# Mutating an antibody Fv against a Celeribacter monooxygenase

The target is an antibiotic biosynthesis monooxygenase from Celeribacter: MNIQMIETVIFQLAEGATETDLAARAQDLEAYFLTFPGYLGRALYKREDGNWVDQISWADQATMEACDAGFRDHPAAAPYMALVKPESVIMHRTPPIFAKAADLEAA

The starting Fv, numbered sequentially along each chain: VH: QITLKESGPTLVKPTQTLTLTCTVSGFSVSSNYVNWIRQPPGKALEWLGVILPSGNTRYNAAFMSRLTITKDNSKNQVVLTMNNMDPVDTATYYCARLIGNIWETQLDYWGQGTLVTVSS VL: DIQMTQSPSSLSASVGDRVTITCKASQDNVWFVAWYQQKPGKAPKLLIYDTVNRHTGVPDRFSGSGYGTDFTFTISSLQPEDIATYFCQQDQFYPWTFGQGTKLEIK

Predicted complex (target, then binder):
């Protein structure tokens, strides 16, 4: 597994949005991400300060860009984005200087 | 200072191939999205397509059979090629930068445009 | 394809007036609409992105709102320099599509 890009979205929930809804809408998007061979993994979690983080690992920049370019066109996108306070969004796309995944199949 | 400038022929004949070049300054085509949009006289703007930093493209299906967008990262240029031109393709052609993330999609800088007339 | 239908096609107003231009999408679940200003002989200039956000340097008299099918662009107090044609655009579903424009004149 060779992670070349980490994509990180930091945000607050929109008024009236719940953690249960966010998890469900994130799951709906998983089918979209799985269509990209360079999609390596995703974690959605809440920080101690109450902000949420959706973090995605990519095998290459081109696949990340293609996924992002088609994102809004996918029917699961708008319902997910509706749970997010748009003015709170901070987005980073950066190569890691160190990234490893444990080989759980070898255990 | 961010600029885009379209250049190429202003008159083409029906059936000929149009080639337009977008030369950009103030940002790199190797790390930014560039779109082509046209405006027929007195009509709405029409989105033609986009080229991604990777060189991948996405086209408006109405044009994709005769449309190619390419780029040269070293010259900081994006090239539109449109085959089999017809008088209905007479329009002002623009290139525009897209800020390319899902949360802040913006066609934030446009070239001045170039009028291409298609007539015999 | 989503059609974006603008109204009115033209309007005339006095300096200081509140101006409202509307844009109607031909299908539901449209979230992301941009608004542009184009002066004669000039390129379009982005004013509003993602329905509600002002682009950097855009005066706060310009605003946008809407959801679903109905989108509104407002100039709260018209200035002489606001003479232009204004366009809406949806940038959610491919192909991206633009309204026909509204020509704004000062009385």
């Amino acid at each position: 597994m060779n992670i070349q890009m980490i994509e990180t979205v930091i945000f607050q929930l929109a008024e009236g949005a719940t953690e249960t809804d966010l998890a469900a809408r994130a799951q709906d998007l998983e089918a979209y991400f799985l269509t990209f061979p360079g999609y390596l993994g995703r974690a959605l979690y809440k920080r101690e300060d109450g902000n949420w983080v959706d973090q995605i690992s990519w095998a290459d920049q081109a696949t990340m860009e293609a996924c992002d370019a088609g994102f809004r066109d996918h029917p699961a996108a708008a319902p997910y984005m509706a749970l997010v306070k748009p003015e709170s969004v901070i987005m980073h796309r950066t190569p890691p200087i160190f990234a490893k995944a444990a080989d759980l199949e070898a255990a | 200072q961010i600029t885009l400038k379209e250049s190429g022929p202003t008159l083409v004949k029906p059936t000929q191939t149009l080639t337009l070049t977008c030369t950009v300054s103030g940002f790199s085509v190797s790390s930014n999205y560039v779109n082509w949009i046209r405006q027929p006289p007195g009509k709405a703007l029409e989105w033609l397509g986009v080229i991604l930093p990777s060189g991948n493209t996405r086209y408006n299906a109405a044009f994709m059979s005769r449309l190619t967008i390419t780029k040269d990262n070293s010259k900081n240029q994006v090239v539109l090629t449109m085959n089999n031109m017809d008088p209905v393709d007479t329009a002002t052609y623009y290139c525009a930068r897209l800020i390319g993330n899902i949360w802040e999609t913006q066609l934030d800088y446009w070239g001045q445009g170039t009028l291409v007339t298609v007539s015999s | 394809d989503i059609q974006m239908t603008q109204s009115p096609s033209s309007l005339s107003a006095s300096v200081g007036d509140r101006v409202t231009i509307t844009c109607k999408a031909s299908q539901d679940n449209v979230w992301f609409v941009a608004w542009y200003q184009q002066k004669p002989g000039k390129a379009p200039k982005l004013l509003i992105y993602d329905t509600v956000n002002r682009h950097t340097g855009v005066p706060d008299r310009f605003s946008g709102s809407g959801y679903g099918t109905d989108f509104t662009f407002t100039i709260s107090s018209l200035q002489p320099e606001d003479i232009a044609t204004y366009f809406c655009q949806q940038d959610q579903f491919y192909p991206w599509t633009f309204g026909q424009g509204t020509k704004l004149e000062i009385k």

The site is mostly helical. Heavy-chain CDR2 rests on target A62 and E65, while heavy-chain CDR3 reaches a hydrophobic patch that includes F71, M81, V84 and V89. The light chain gathers around target R72 and D73 and extends to A78 and A82. The structures and binding effects described here are a prediction model's guesses, plausible but never measured.

## 1. Light-chain F32→Y

Light-chain F32→Y is predicted to be damaging relative to the starting Fv, our first incumbent. The phenylalanine lies against target R72 and M81. With tyrosine, the complex cannot be modelled reliably, so we cannot see what the added hydroxyl does.

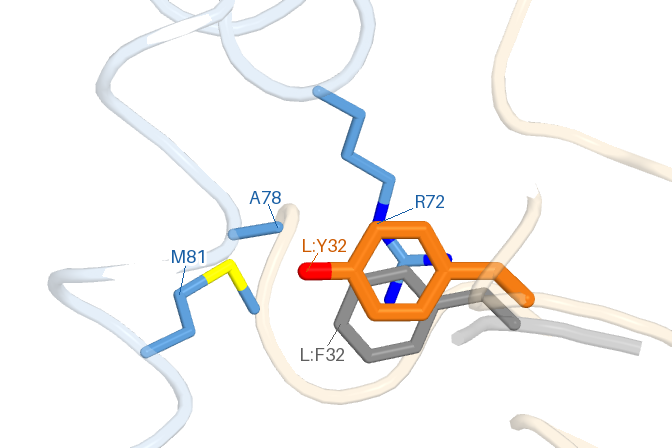
Light-chain F32→Y, with the old side chain gray, the new one orange, and target R72, A78 and M81 blue. The close-ups each come from a single predicted structure, whose polar contacts are dashed; the description keeps to bonds found in a majority of the models.

## 2. Light-chain W31→Y

Light-chain W31→Y is predicted to be tolerated, with no clear gain, and the incumbent stays. Tryptophan covers target A78 and A82, whereas the smaller ring reaches only A78. Light-chain Q92 and Y94 lose hydrogen bonds to target D73, perhaps offset by new packing of heavy-chain T105 on target R72 and light-chain F32 on target A78.

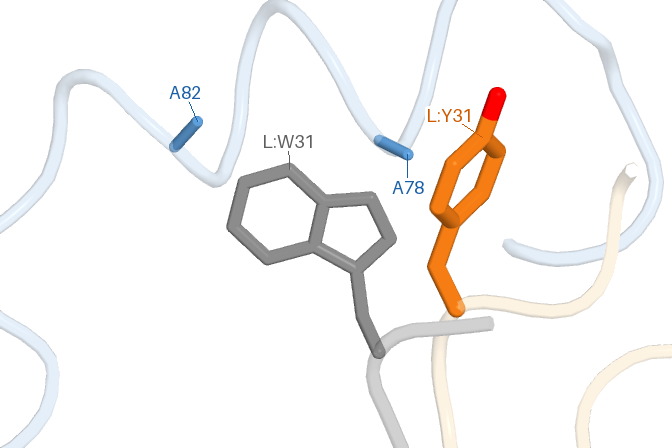
Light-chain W31→Y beside target A78 and A82.

## 3. Heavy-chain Y33→H, S54→A and W103→F

Together, heavy-chain Y33→H, S54→A and W103→F are predicted to be advantageous, and this candidate becomes the incumbent. Y33 only grazes target E65 and R93, and histidine makes no stable contact. A54 keeps the serine's packing on target A62 and its backbone hydrogen bond to E65, and also reaches Q61. F103 meets the same target residues as tryptophan (V9, Y80, M81, V84 and V89), suggesting that a single ring suffices for this greasy patch.

Nearby, heavy-chain L52 picks up target A69, and heavy-chain N56 hydrogen-bonds to the backbone of target A62. No single mutation can be given the credit.

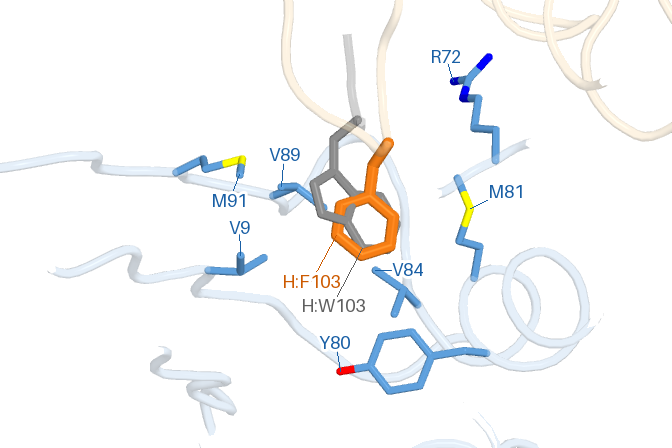
Heavy-chain W103→F among target V9, Y80, M81, V84 and V89.

## 4. Heavy-chain P53→N, light-chain D50→A and Y94→K

Combining heavy-chain P53→N with light-chain D50→A and Y94→K is predicted to be severely damaging. In the incumbent, P53 touches target E65, D50 forms a salt bridge with target R72, and Y94 both packs against and hydrogen-bonds to target A69 and D73. The candidate has no dependable pose. Losing the carboxylate or the aromatic ring could account for that, but their effects cannot be separated.

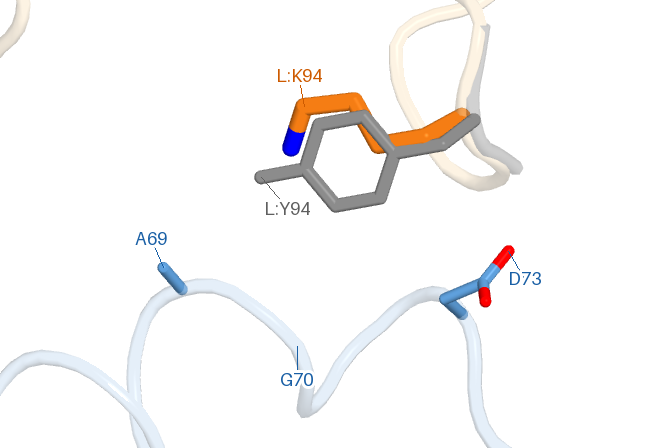
Light-chain Y94→K, laid onto the incumbent's pose, near target A69, G70 and D73.

## 5. Light-chain F32→Y

On the current incumbent, light-chain F32→Y is predicted to be damaging. This time the complex can be modelled, and tyrosine contacts target R72 and M81 just as phenylalanine does. The contacts do not explain the penalty.

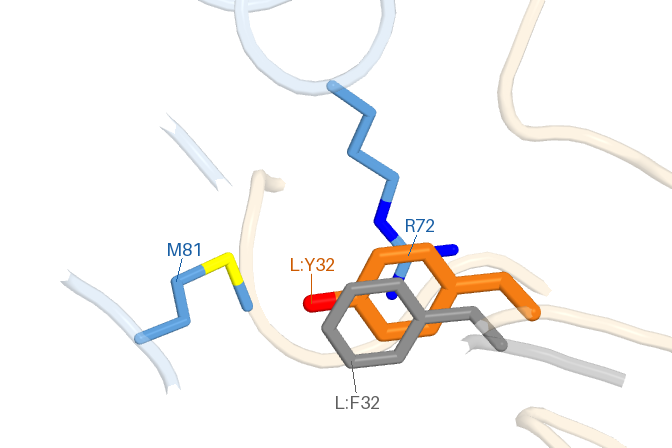
Light-chain F32→Y beside target R72 and M81.

## 6. Light-chain W31→Y

Light-chain W31→Y is predicted to be tolerated on this background, making little difference, and is not kept. Again the ring holds target A78 and gives up A82, which suggests that the A82 contact contributes little.

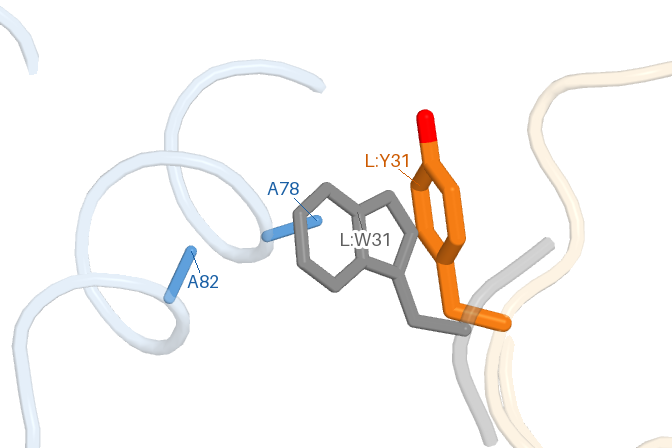
Light-chain W31→Y with target A78 and A82.

## 7. Heavy-chain L52→Y and E104→Q, light-chain Y94→Q

The candidate carrying heavy-chain L52→Y and E104→Q with light-chain Y94→Q is predicted to be strongly damaging. Beforehand, L52 sits against target E65 and A69, E104 merely brushes target R72 and P86, and Y94 spans target A69 and D73. Afterwards, the Fv cannot be placed with confidence. Extra bulk at heavy-chain 52 and the missing ring at light-chain 94 are both plausible causes.

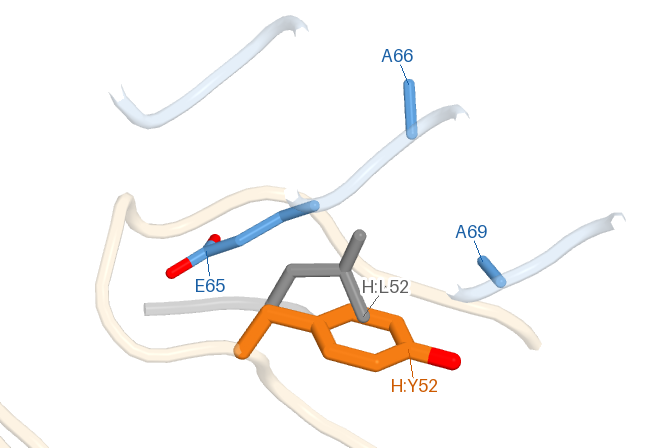
Heavy-chain L52→Y near target E65, A66 and A69.

## 8. Heavy-chain P53→S

Heavy-chain P53→S is predicted to be advantageous and is carried into the new incumbent. Proline only leans on target E65. Serine hydrogen-bonds to target Q61 and E65 and adds a backbone hydrogen bond to E65. The likely reason for the gain is that serine offers this polar surface a hydroxyl and a backbone NH, both of which proline lacks.

Elsewhere, heavy-chain H33 settles against target E65, heavy-chain F103 trades target V9 for P86, and light-chain D91 gains a backbone hydrogen bond to target R72.

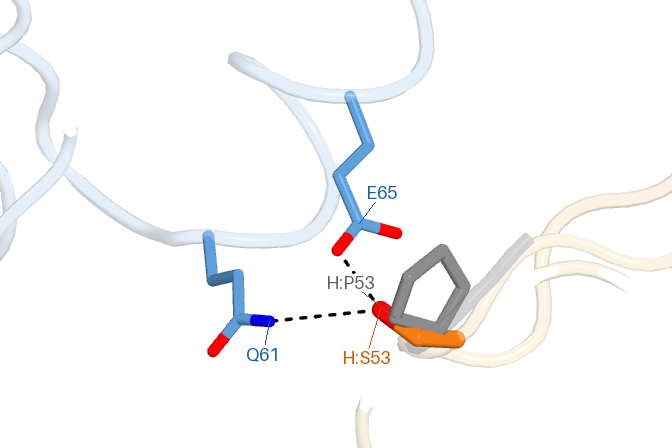
Heavy-chain P53→S beside target Q61 and E65.

## 9. Heavy-chain L52→F, G100→L and I102→M

Heavy-chain L52→F, G100→L and I102→M are jointly predicted to be very damaging. F52 keeps target A69 but loses E65. Where glycine has no lasting contact, L100 meets target D68 and A69 and makes a backbone hydrogen bond to R93. M102 keeps target F71 and reaches F33, but abandons D68, M91 and the backbone hydrogen bond to R72.

Light-chain Y94 also loses its hydrogen bond to target D73. The new packing apparently fails to repay these losses, though the responsible mutation is uncertain.

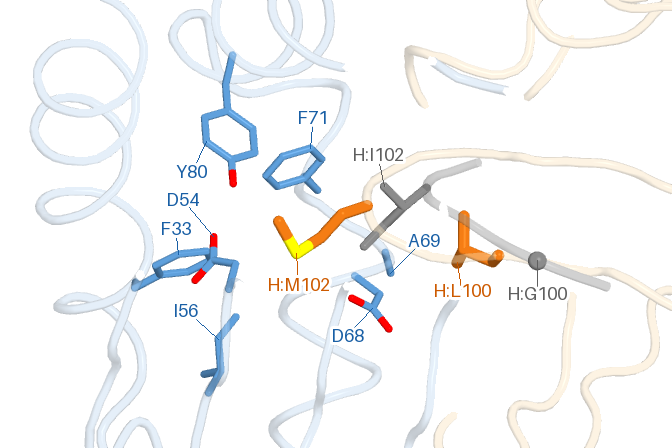
Heavy-chain I102→M and G100→L among target F33, D68, A69 and F71.

## 10. Heavy-chain L52→R, light-chain F32→R and Q92→K

For heavy-chain L52→R with light-chain F32→R and Q92→K, the predicted effect is severely damaging. The mutations replace leucine on target E65 and A69, phenylalanine on R72 and M81, and a glutamine that touches R72 and pairs its backbone with that of D73. No convincing complex emerges, possibly because the new light-chain positive charges repel target R72.

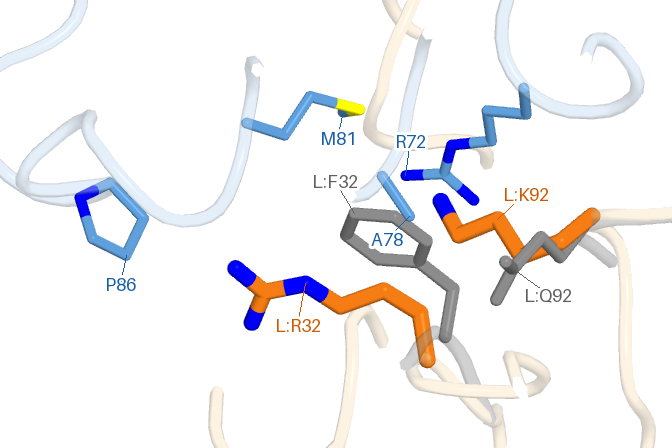
Light-chain Q92→K and F32→R, laid onto the incumbent's pose, near target R72, A78, M81 and P86.

## 11. Light-chain F32→Y

With heavy-chain S53 in place, light-chain F32→Y is predicted to be damaging. The ring keeps target R72 but loses M81, and light-chain D91 drops its backbone hydrogen bond to R72. A penalty on every background suggests that the hydroxyl is poorly accommodated here, although the structural symptoms differ each time.

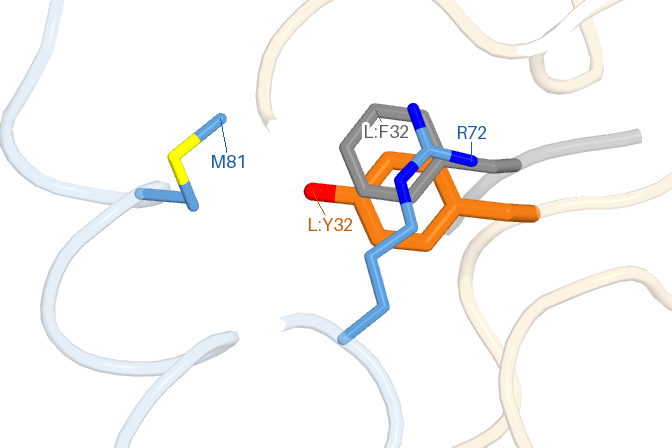
Light-chain F32→Y with target R72 and M81.

## 12. Heavy-chain L52→R, light-chain D91→E and Y94→R

Heavy-chain L52→R plus light-chain D91→E and Y94→R is predicted to be highly damaging. The original residues supply packing on target E65 and A69, a salt bridge to R72, and hydrogen bonds to A69, R72 and D73. Glutamate preserves the charge but lengthens the side chain, and the arginines replace uncharged packing surfaces. Any of these could hurt, and the pose is too uncertain to say which.

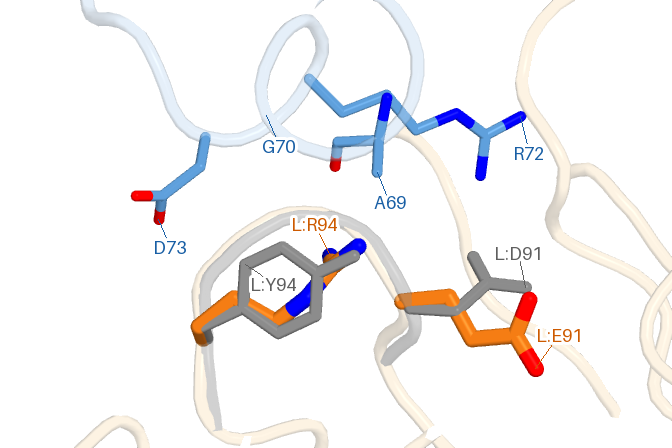
Light-chain Y94→R and D91→E, laid onto the incumbent's pose, near target A69, G70, R72 and D73.

## 13. Light-chain D91→R

Light-chain D91→R is predicted to be severely damaging. Aspartate holds target R72 through a salt bridge and a backbone hydrogen bond, and with arginine no reliable pose remains. Most likely, attraction has become repulsion, with added bulk compounding the problem.

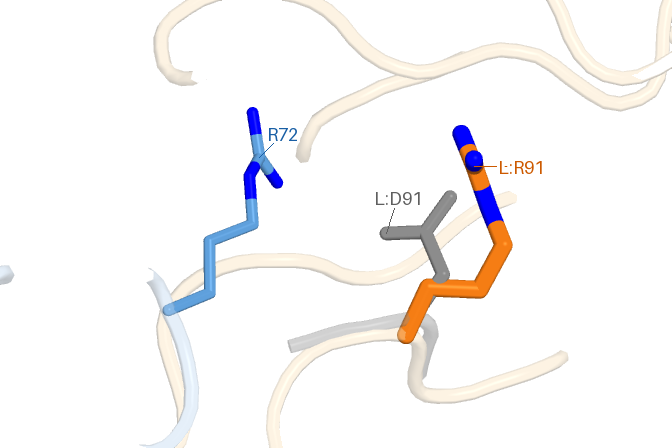
Light-chain D91→R beside target R72.

## 14. Heavy-chain I102→F

The prediction for heavy-chain I102→F is that it is damaging. Phenylalanine retains the isoleucine's contacts with target D68, F71, M91 and R72, and adds E7. However, heavy-chain L52 leaves target A69, heavy-chain F103 changes partners, and light-chain D91 loses its backbone hydrogen bond to target R72. The larger ring may fit only by unsettling the rest of the interface.

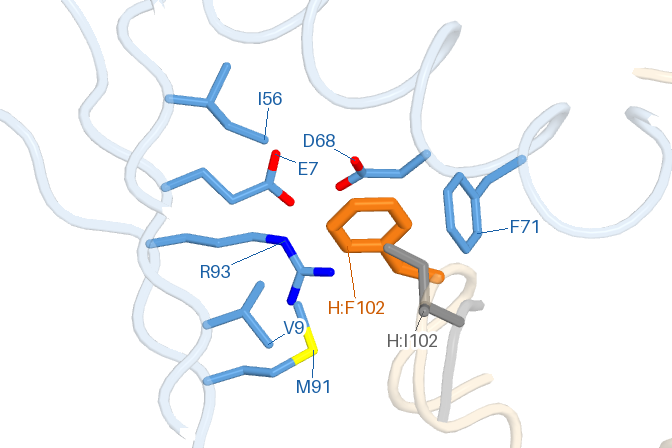
Heavy-chain I102→F among target E7, D68, F71 and M91.

## 15. Heavy-chain T105→S

Heavy-chain T105→S is predicted to be tolerated, essentially neutral, so the incumbent stands. Threonine hydrogen-bonds to target R72, which serine scarcely reaches. That bond seems dispensable, perhaps because the light chain already supplies R72 with carboxylates.

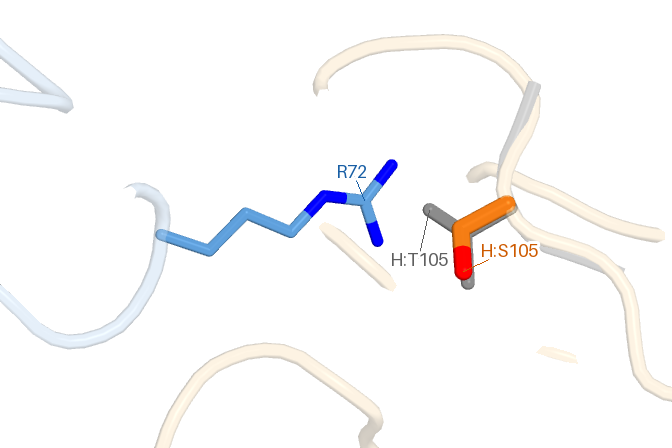
Heavy-chain T105→S beside target R72.

## 16. Heavy-chain A54→K

Heavy-chain A54→K is predicted to be damaging. Lysine keeps the alanine's packing on target Q61 and A62 and its backbone hydrogen bond to E65. It also lies against E65, but forms no salt bridge. Meanwhile, heavy-chain S53 loses its hydrogen bond to target Q61, which may explain the cost.

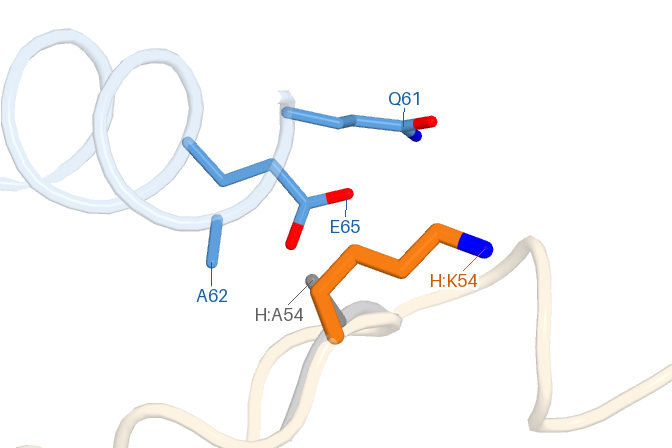
Heavy-chain A54→K near target Q61, A62 and E65.

## The final design and what the target wants

The overall best is candidate 8: VH: QITLKESGPTLVKPTQTLTLTCTVSGFSVSSNHVNWIRQPPGKALEWLGVILSAGNTRYNAAFMSRLTITKDNSKNQVVLTMNNMDPVDTATYYCARLIGNIFETQLDYWGQGTLVTVSS VL: DIQMTQSPSSLSASVGDRVTITCKASQDNVWFVAWYQQKPGKAPKLLIYDTVNRHTGVPDRFSGSGYGTDFTFTISSLQPEDIATYFCQQDQFYPWTFGQGTKLEIK

It carries heavy-chain Y33→H, P53→S, S54→A and W103→F, with the light chain unchanged. It is predicted to be far better than the starting Fv, though confidence in its interface is only moderate.

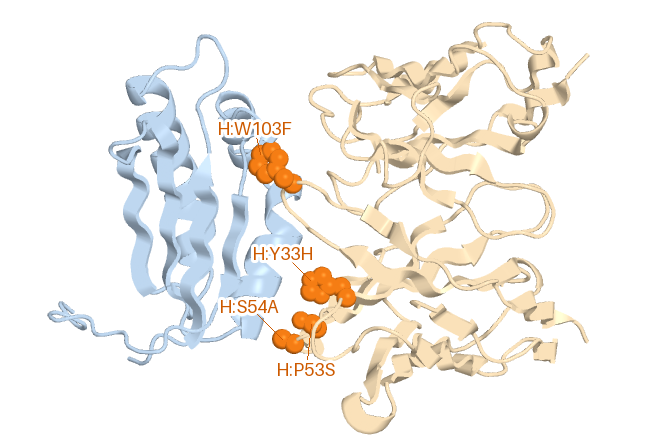
The final complex, with the target pale blue, the Fv pale orange and the mutated side chains as orange spheres.

The predictions favor an acidic, aromatic surround for target R72, supplied by light-chain D50, D91 and F32. Single mutations support aspartate at 91 and phenylalanine at 32. The case for light-chain D50, and for light-chain Y94 over target A69 and D73, rests on their contacts and on combined mutations.

At target Q61 and E65, they favor a small hydrogen-bond donor at heavy-chain 53 and a small neighbor at 54. The hydrophobic patch is suited by isoleucine at heavy-chain 102 and an aromatic ring at 103. There is some latitude at light-chain 31 and heavy-chain 105, which accept tyrosine and serine respectively.

The predictions argue against positive charge near target R72, tyrosine at light-chain 32, lysine at heavy-chain 54 and phenylalanine at heavy-chain 102. Larger replacements for heavy-chain L52 also look risky, although none is tested alone.